# Fitting a minibinder to a Trichlorobacter nucleotidyltransferase domain

How can a small helical protein grip a surface that is both greasy and charged? The site on this target, a nucleotidyltransferase domain-containing protein from Trichlorobacter, mixes aromatic and methionine side chains with basic residues and an acidic loop. A binder has to cover the nonpolar patches without stranding charges away from water.

Target sequence: MVTQEIRDIVIRLVDAVSTKGVHVDKALLYGSFATGKQTVDSDLDIAIISSDFGRDRFNEGKMLMQLAWRIDARLHPVPVSADSYKNDTWVPLIHEIREHGVEVA

Starting binder, 70 residues: SREREKTIRKLERLLRRARRYKRKVRIHGDAEAEFSVRVIIGVMLDMLAAATDPELKRILRRRIEAALSQ

A model of the two together, with the target as the first chain:
Amino acid sequence: MVTQEIRDIVIRLVDAVSTKGVHVDKALLYGSFATGKQTVDSDLDIAIISSDFGRDRFNEGKMLMQLAWRIDARLHPVPVSADSYKNDTWVPLIHEIREHGVEVA
Amino acid sequence: SREREKTIRKLERLLRRARRYKRKVRIHGDAEAEFSVRVIIGVMLDMLAAATDPELKRILRRRIEAALSQ
């Protein structure tokens, strides 16, 4: 069960990303917080799905991480293009977020 | 200062994350972990370049160099 605190943190991240001009299609929590196995040292793993991602994943990733740490130091966001989310179901990250991800925004 | 301490704590969390993901790369050949390591290093280098406080710059440089040598 994802807490309201976690939902609020993710919503703040999505708002920050949107303010940068990136259209967020959805945000999915995965990893230990999605499975309830989190510890005090666990990252908040968030996949940000966007049709605006895919052109330069390295710089997209840096932008997400820099926005995230201004909000909560636990956030670990990764960029996922909408096309990859839809079509690359064989890729381990995509499989995990589709099978076990919790949609938060 | 408070801002310096906050920056150092963020760096330390990034370093712990990088170490964890480097292990995943080494053990499993995990492409997403490799991507995350590259991004984390990029963010830390951007932090170093943006820092204007000389003591903070020295701390960031030392910590990042140590991490890259592993």
């Amino acid at each position: 069960m994802v807490t309201q605190e976690i939902r609020d943190i993710v919503i703040r991240l999505v708002d920050a990303v949107s303010t940068k001009g990136v259209h967020v299609d959805k945000a999915l929590l995965y990893g230990s917080f999605a499975t309830g196995k989190q510890t005090v040292d666990s990252d908040l793993d968030i996949a940000i799905i966007s049709s605006d991602f895919g052109r330069d994943r390295f710089n997209e990733g840096k932008m997400l991480m820099q926005l995230a740490w201004r909000i909560d130091a636990r956030l670990h966001p990764v960029p996922v293009s909408a096309d990859s989310y839809k079509n690359d179901t064989w890729v381990p990250l995509i499989h995990e977020i589709r099978e076990h991800g919790v949609e938060v925004a | 200062s408070r801002e310096r301490e906050k920056t150092i704590r963020k760096l330390e969390r990034l370093l712990r994350r990088a170490r964890r993901y480097k292990r995943k790369v080494r053990i499993h050949g995990d492409a997403e972990a490799e991507f995350s390591v590259r991004v984390i290093i990029g963010v830390m280098l951007d932090m170093l370049a943006a820092a204007t406080d000389p003591e903070l710059k020295r701390i960031l440089r030392r910590r990042i160099e140590a991490a890259l040598s592993q």

All structures and outcomes here are computed, not measured in an assay. Each mutant is made from, and compared with, the best design so far, called the reference. Edited residues always belong to the binder.

## Tyrosine 21 to phenylalanine, glutamate 32 to aspartate, valine 39 to isoleucine

How does this mutant stack up against the starting reference?

Result: Far behind it in predicted binding. On helix 1, Phe21 still touches target His76 but lacks the hydroxyl to hydrogen-bond with it. On helix 2, the shorter Asp32 keeps the salt bridge to target Arg57 but no longer reaches Leu93, while Ile39 adds target Phe58 to valine's partners, Gly61, Lys62 and Met65. Binder Ser36 also loses its bond to His76. No single edit can be blamed.

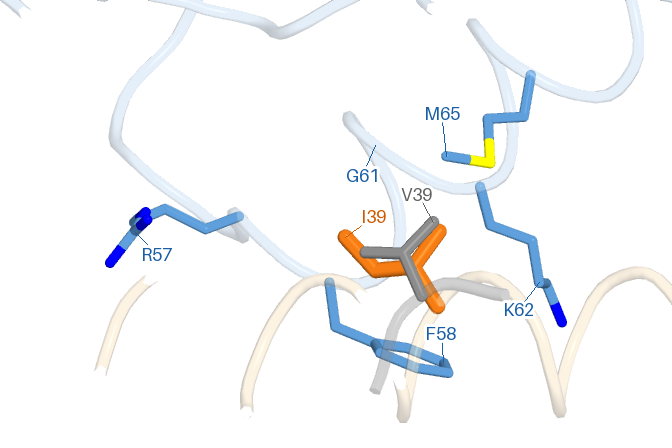
Valine 39 to isoleucine near target Phe58, Gly61, Lys62 and Met65, with the old side chain gray, the new one orange and target residues blue. The close-ups each come from a single predicted structure, whose polar contacts are dashed; the text counts only contacts that most of the models share.

## Arginine 17 to lysine, glutamate 32 to arginine, valine 39 to isoleucine

Could these edits weaken the interaction?

Result: Yes, they are predicted to weaken it greatly. Lys17, on helix 1, preserves arginine's links to target Asp43 and the Leu75 backbone. Arg32 reverses a charge, pairing with target Glu96 instead of Arg57. Ile39 again reaches target Phe58, while binder Phe35 and Ile40 lose packing, perhaps because helix 2 sits differently.

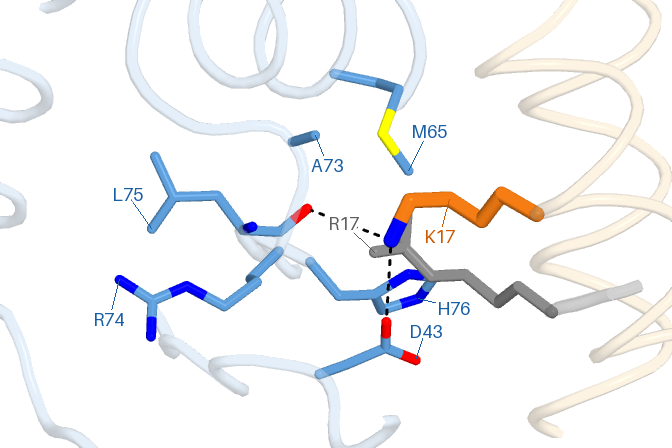
Arginine 17 to lysine near target Asp43, Leu75 and His76.

## Phenylalanine 35 to leucine, serine 36 to glycine, aspartate 46 to tyrosine

Is this set of helix 2 edits an upgrade?

Result: No, more of a predicted sidegrade. Leu35 stays against target Arg57 and trades Pro79 for Phe58. Gly36 gives up the hydrogen bond to target His76, and Tyr46 replaces a salt bridge to target Lys62 with packing on Gln66. Helix 1 both gains and loses contacts, so the effects may cancel.

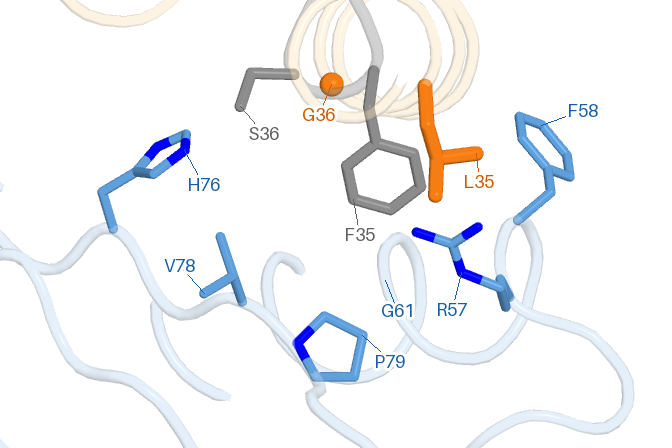
Phenylalanine 35 to leucine and serine 36 to glycine near target Arg57, Phe58, His76 and Pro79.

## Methionine 47 to leucine

Does this edit tend to improve or spoil binding?

Result: It seems to do neither in the model. Met47, on helix 2, has no consistent partner, whereas leucine rests against target Trp69. The pairing suits two nonpolar side chains but brings no evident gain, and the reference stays.

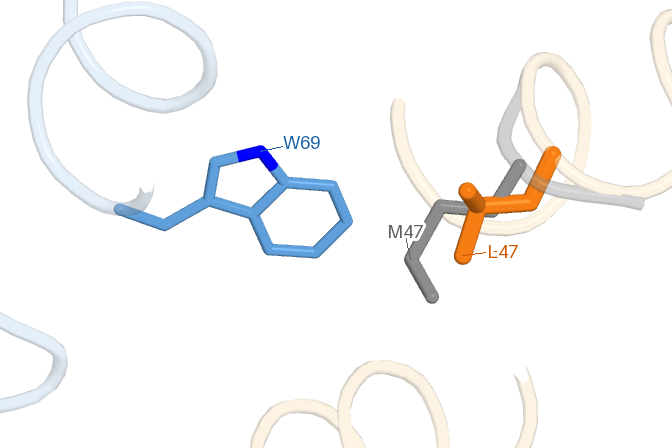
Methionine 47 to leucine beside target Trp69.

## Valine 39 to glutamate

How does this mutant compare with the reference?

Result: Its predicted binding falls far behind, and the model cannot place it reliably. Valine lies against target Gly61, Lys62 and Met65. Despite the nearby lysine, a carboxylate here would probably shed water without adequate compensation.

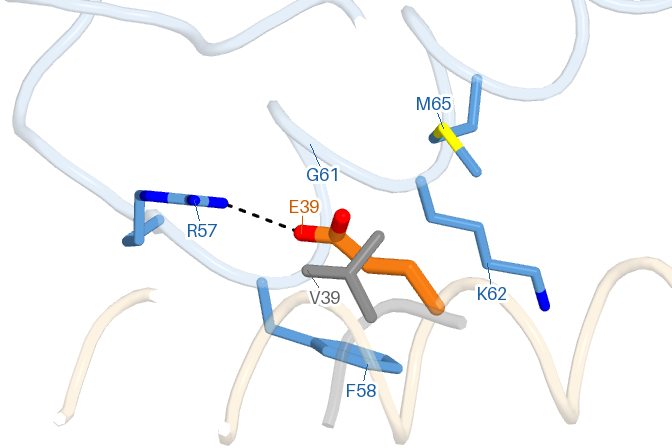
Valine 39 to glutamate near target Gly61, Lys62 and Met65.

## Arginine 38 to serine

Could this edit loosen the binder's grip?

Result: Unlikely; predicted binding stays similar. Arginine and serine both touch target Phe58 from helix 2, suggesting that this contact needs neither length nor charge.

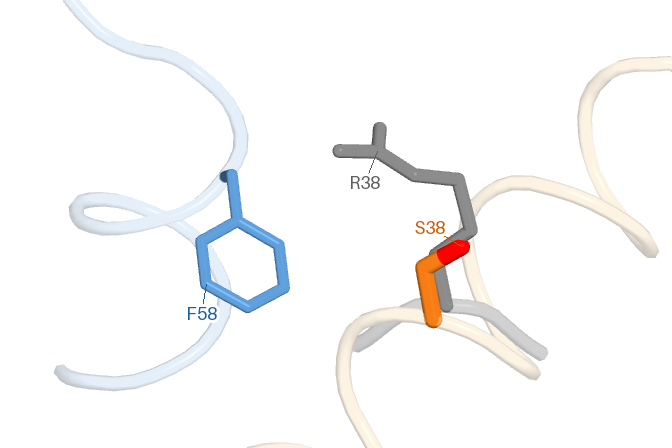
Arginine 38 to serine beside target Phe58.

## Arginine 17 to lysine, tyrosine 21 to threonine, arginine 38 to valine

Is this combination an upgrade?

Result: No, it is a large predicted downgrade. Lys17 retains arginine's polar links and also touches target Met65, while Val38 still meets target Phe58. The short Thr21 only grazes target His76, losing tyrosine's hydrogen bond, and binder Ile40 leaves Met65. Removing the tyrosine is a plausible cause, though it is not isolated.

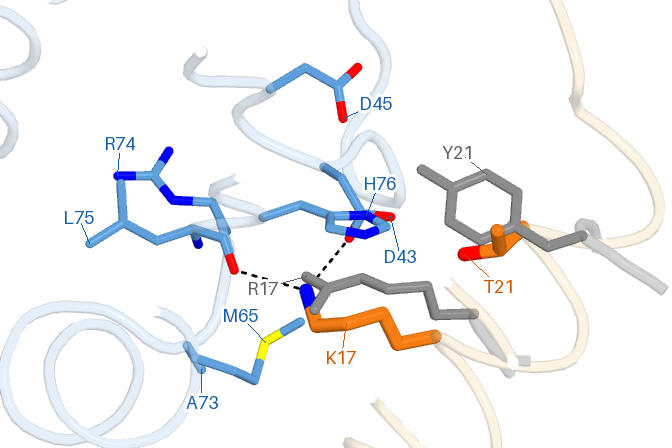
Arginine 17 to lysine and tyrosine 21 to threonine near target Asp43, Met65, Leu75 and His76.

## Phenylalanine 35 to tyrosine

Does this edit tend to help or harm binding?

Result: It is predicted to help, and the mutant becomes the reference. The ring still lies against target Arg57 and Pro79, and tyrosine adds a hydrogen bond to the Arg57 backbone. The hydroxyl probably supplies a polar anchor at no cost in packing.

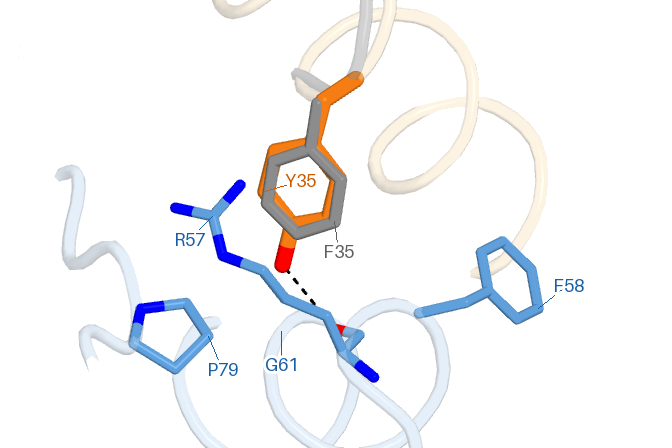
Phenylalanine 35 to tyrosine near target Arg57 and Pro79.

## Arginine 13 to isoleucine, glutamate 32 to glutamine, valine 39 to leucine

Where does this mutant stand against the reference?

Result: Far behind in predicted binding, with no dependable placement. In the reference, Arg13 on helix 1 touches target Ala73 and Arg74 and hydrogen-bonds to the Ala73 backbone, which isoleucine's side chain cannot do. Glutamine removes the charge facing target Arg57, and leucine adds bulk opposite target Gly61. Any of these could contribute.

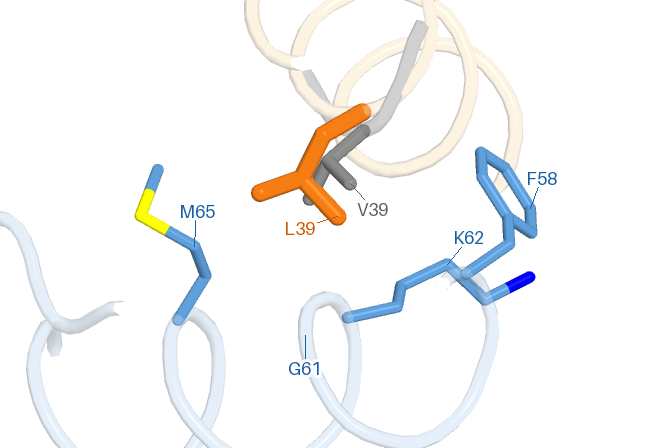
Valine 39 to leucine near target Gly61, Lys62 and Met65.

## Leucine 14 to histidine, glutamate 32 to aspartate, valine 39 to leucine

Could this combination weaken the interaction?

Result: Yes, the predicted loss is large, and the binding arrangement is uncertain. Histidine puts a polar ring where Leu14, on helix 1, meets target Trp69. Aspartate shortens the reach toward target Arg57 and Leu93, and Leu39 may crowd the target helix. Their separate effects are unknown.

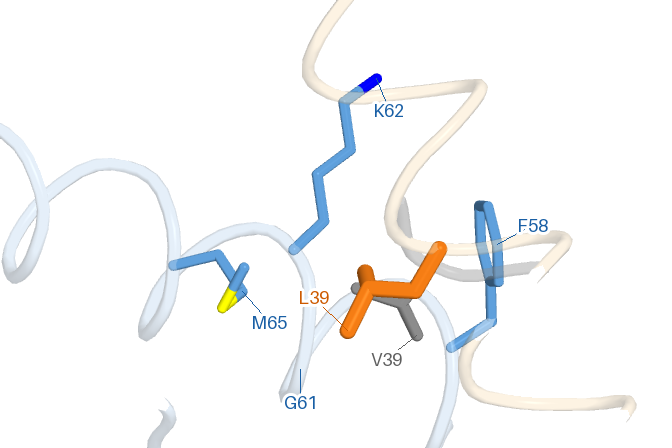
Valine 39 to leucine with target Phe58, Gly61, Lys62 and Met65.

## Isoleucine 41 to glycine

Is this edit an upgrade?

Result: No, predicted binding is about even. Neither residue has a lasting target contact from this helix 2 position. Glycine generally destabilizes helices, but no cost shows here.

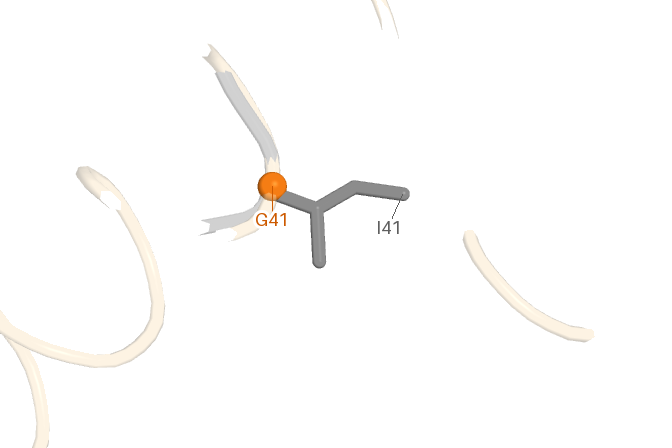
Isoleucine 41 to glycine, with no target residue near enough to draw.

## Glutamate 32 to tryptophan

Is this edit expected to improve or spoil binding?

Result: It is expected to weaken it. Tryptophan keeps the contact with target Leu93 but forfeits the salt bridge to Arg57. A larger nonpolar surface apparently cannot replace that charge pair.

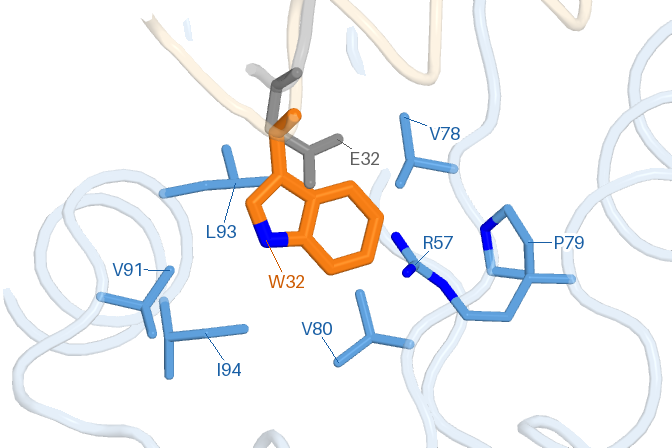
Glutamate 32 to tryptophan near target Arg57, Pro79 and Leu93.

## Leucine 11 to alanine, leucine 14 to aspartate, tyrosine 21 to aspartate

How does this helix 1 mutant stack up against the reference?

Result: Far behind, by prediction, and without a trustworthy docking position. Leu11 has no regular target partner in the reference, but Leu14 covers target Trp69 and Tyr21 engages target His76. The aspartates replace that packing with negative charges, one near the target's own Asp43 and Asp45, so repulsion and lost nonpolar contact may both contribute.

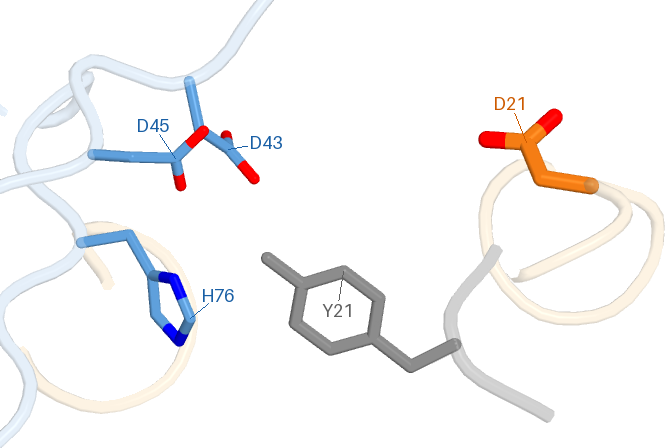
Tyrosine 21 to aspartate, laid onto the earlier design's pose, near target Asp43, Asp45 and His76.

## Alanine 31 to lysine, methionine 44 to alanine, leucine 68 to glutamate

Could these edits weaken binding?

Result: Unlikely; they are predicted to strengthen it, and all three enter the reference. Positions 31 and 44 on helix 2 and 68 on helix 3 make no sustained target contact before or after. Elsewhere, binder Arg13 loses packing with target Arg74, as do binder Val39 and Ile40 with target Met65. The contacts do not explain the gain.

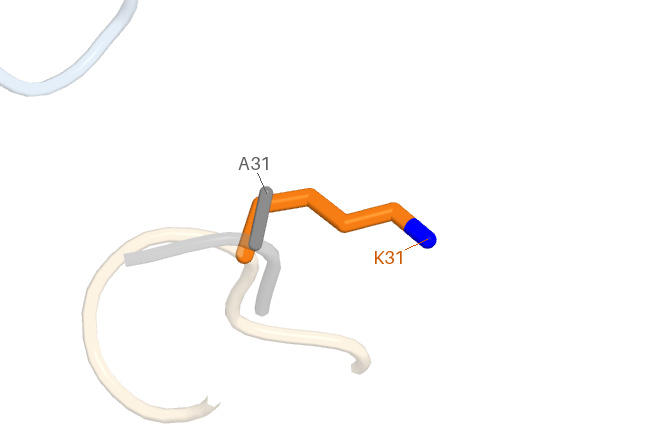
Alanine 31 to lysine, with no target residue near enough to draw.

## Glutamate 32 to isoleucine, arginine 38 to glutamine, valine 43 to alanine

Is this mutant an upgrade?

Result: No, it is a steep predicted downgrade, with no reliable model of the complex. Isoleucine cannot form a salt bridge to target Arg57, and glutamine replaces the arginine on target Phe58. Alanine trims a helix 2 valine that touches target Lys62, Met65, Gln66 and Trp69. Since position 38 tolerates serine, the other two edits are likelier causes.

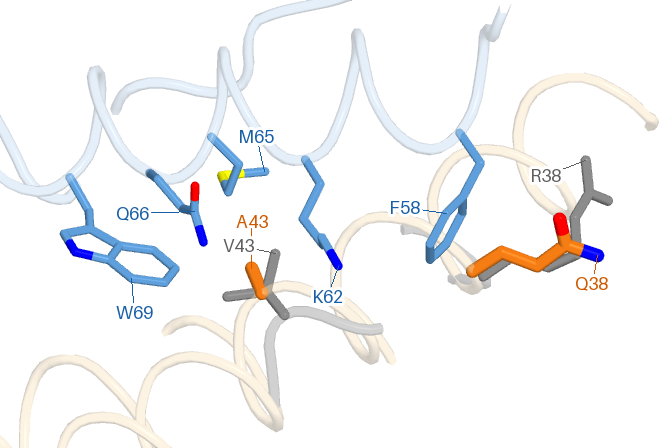
Valine 43 to alanine and arginine 38 to glutamine near target Phe58, Lys62, Met65, Gln66 and Trp69.

## Serine 36 to threonine, methionine 47 to leucine, arginine 63 to isoleucine

Do these edits tend to improve or spoil binding?

Result: They improve predicted binding, and all three are carried forward. Thr36, with its extra methyl group, packs against target His76 where serine makes a hydrogen bond. Leu47 touches target Trp69, as methionine does in this reference, and position 63 on helix 3 stays clear of the target. Binder Lys10 and Leu11 gain contacts with Trp69, although binder Tyr21 loses a bond to target Asp43. Helix 1 may sit better, but no one edit earns the credit; Leu47 alone makes little difference in the starting design.

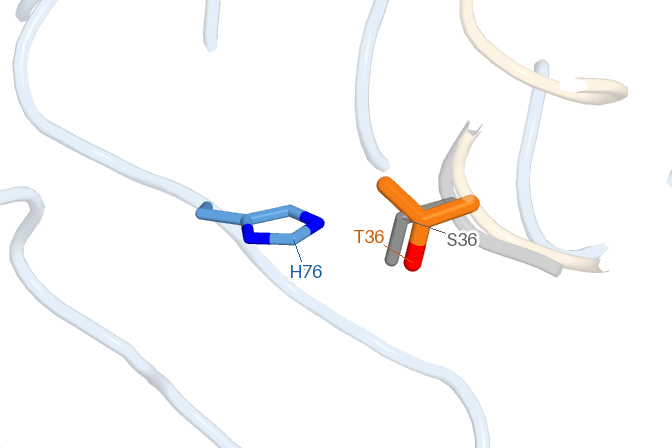
Serine 36 to threonine beside target His76.

## Arginine 20 to tyrosine, valine 39 to threonine, leucine 47 to phenylalanine

How does this mutant fare against the reference?

Result: Roughly level in predicted binding, so the reference stays. Tyr20, on helix 1, drops arginine's salt bridge to target Asp43, and binder Arg16 loses its own to target Asp41. Thr39 keeps valine's partners, probably because it has nearly the same shape. Phe47 touches target Gln66 as well as Trp69, which may offset the losses.

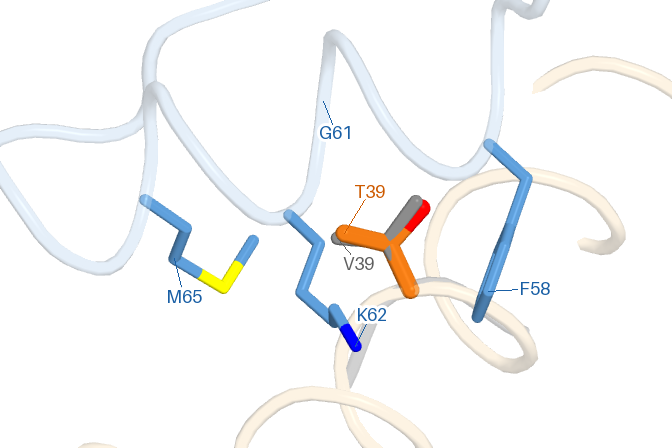
Valine 39 to threonine near target Gly61, Lys62 and Met65.

## Arginine 38 to histidine

Could this edit weaken the interaction?

Result: Unlikely; it should stay similar, according to the model. Histidine rests on target Phe58 as arginine does, again suggesting an undemanding contact. The edit is not kept.

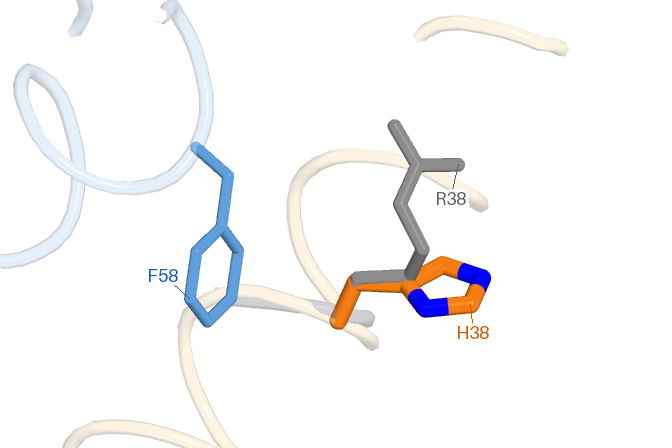
Arginine 38 to histidine beside target Phe58.

## What the target asks of a binder

The best design carries Lys31, Tyr35, Thr36, Ala44, Leu47, Ile63 and Glu68. Its predicted binding is far better than the starting design's, and its interface is modelled with confidence.

Final binder: SREREKTIRKLERLLRRARRYKRKVRIHGDKEAEYTVRVIIGVALDLLAAATDPELKRILRRIIEAAESQ

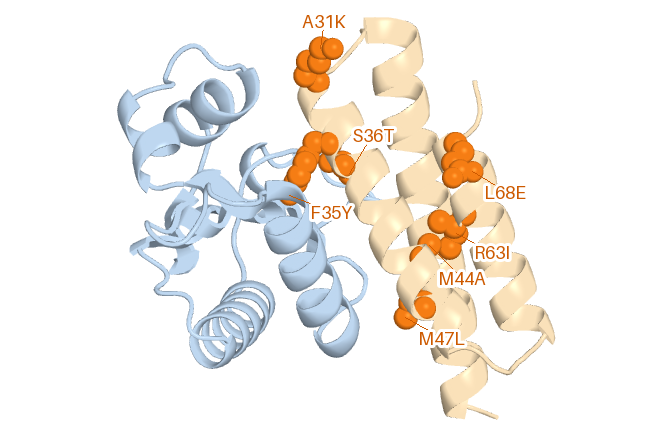
The whole final complex, with the target pale blue, the binder pale orange and side chains that differ from the start shown as orange spheres.

On binder helix 2, the predictions favor glutamate at 32, pairing with target Arg57, and tyrosine at 35, packing on Arg57 and Pro79 while bonding to the backbone. Position 39, opposite target Gly61, appears to need a small, uncharged, branched residue such as valine or threonine. Glutamate there is strongly disfavored. Isoleucine and leucine look risky too, although they always appear alongside an edit at 32. Val43 and Leu47 extend the nonpolar face over target Met65 and Trp69, while positions 38 and 41 seem more forgiving.

On binder helix 1, the predictions favor keeping Leu14 on target Trp69, Tyr21 on target His76, and Arg13 and Arg17 toward the target's acidic loop and nearby backbone, though all this rests on combined edits. Across the interface, the predictions argue against placing charge on the nonpolar face, giving up the acid at 32, or assuming that an extra contact will improve predicted binding.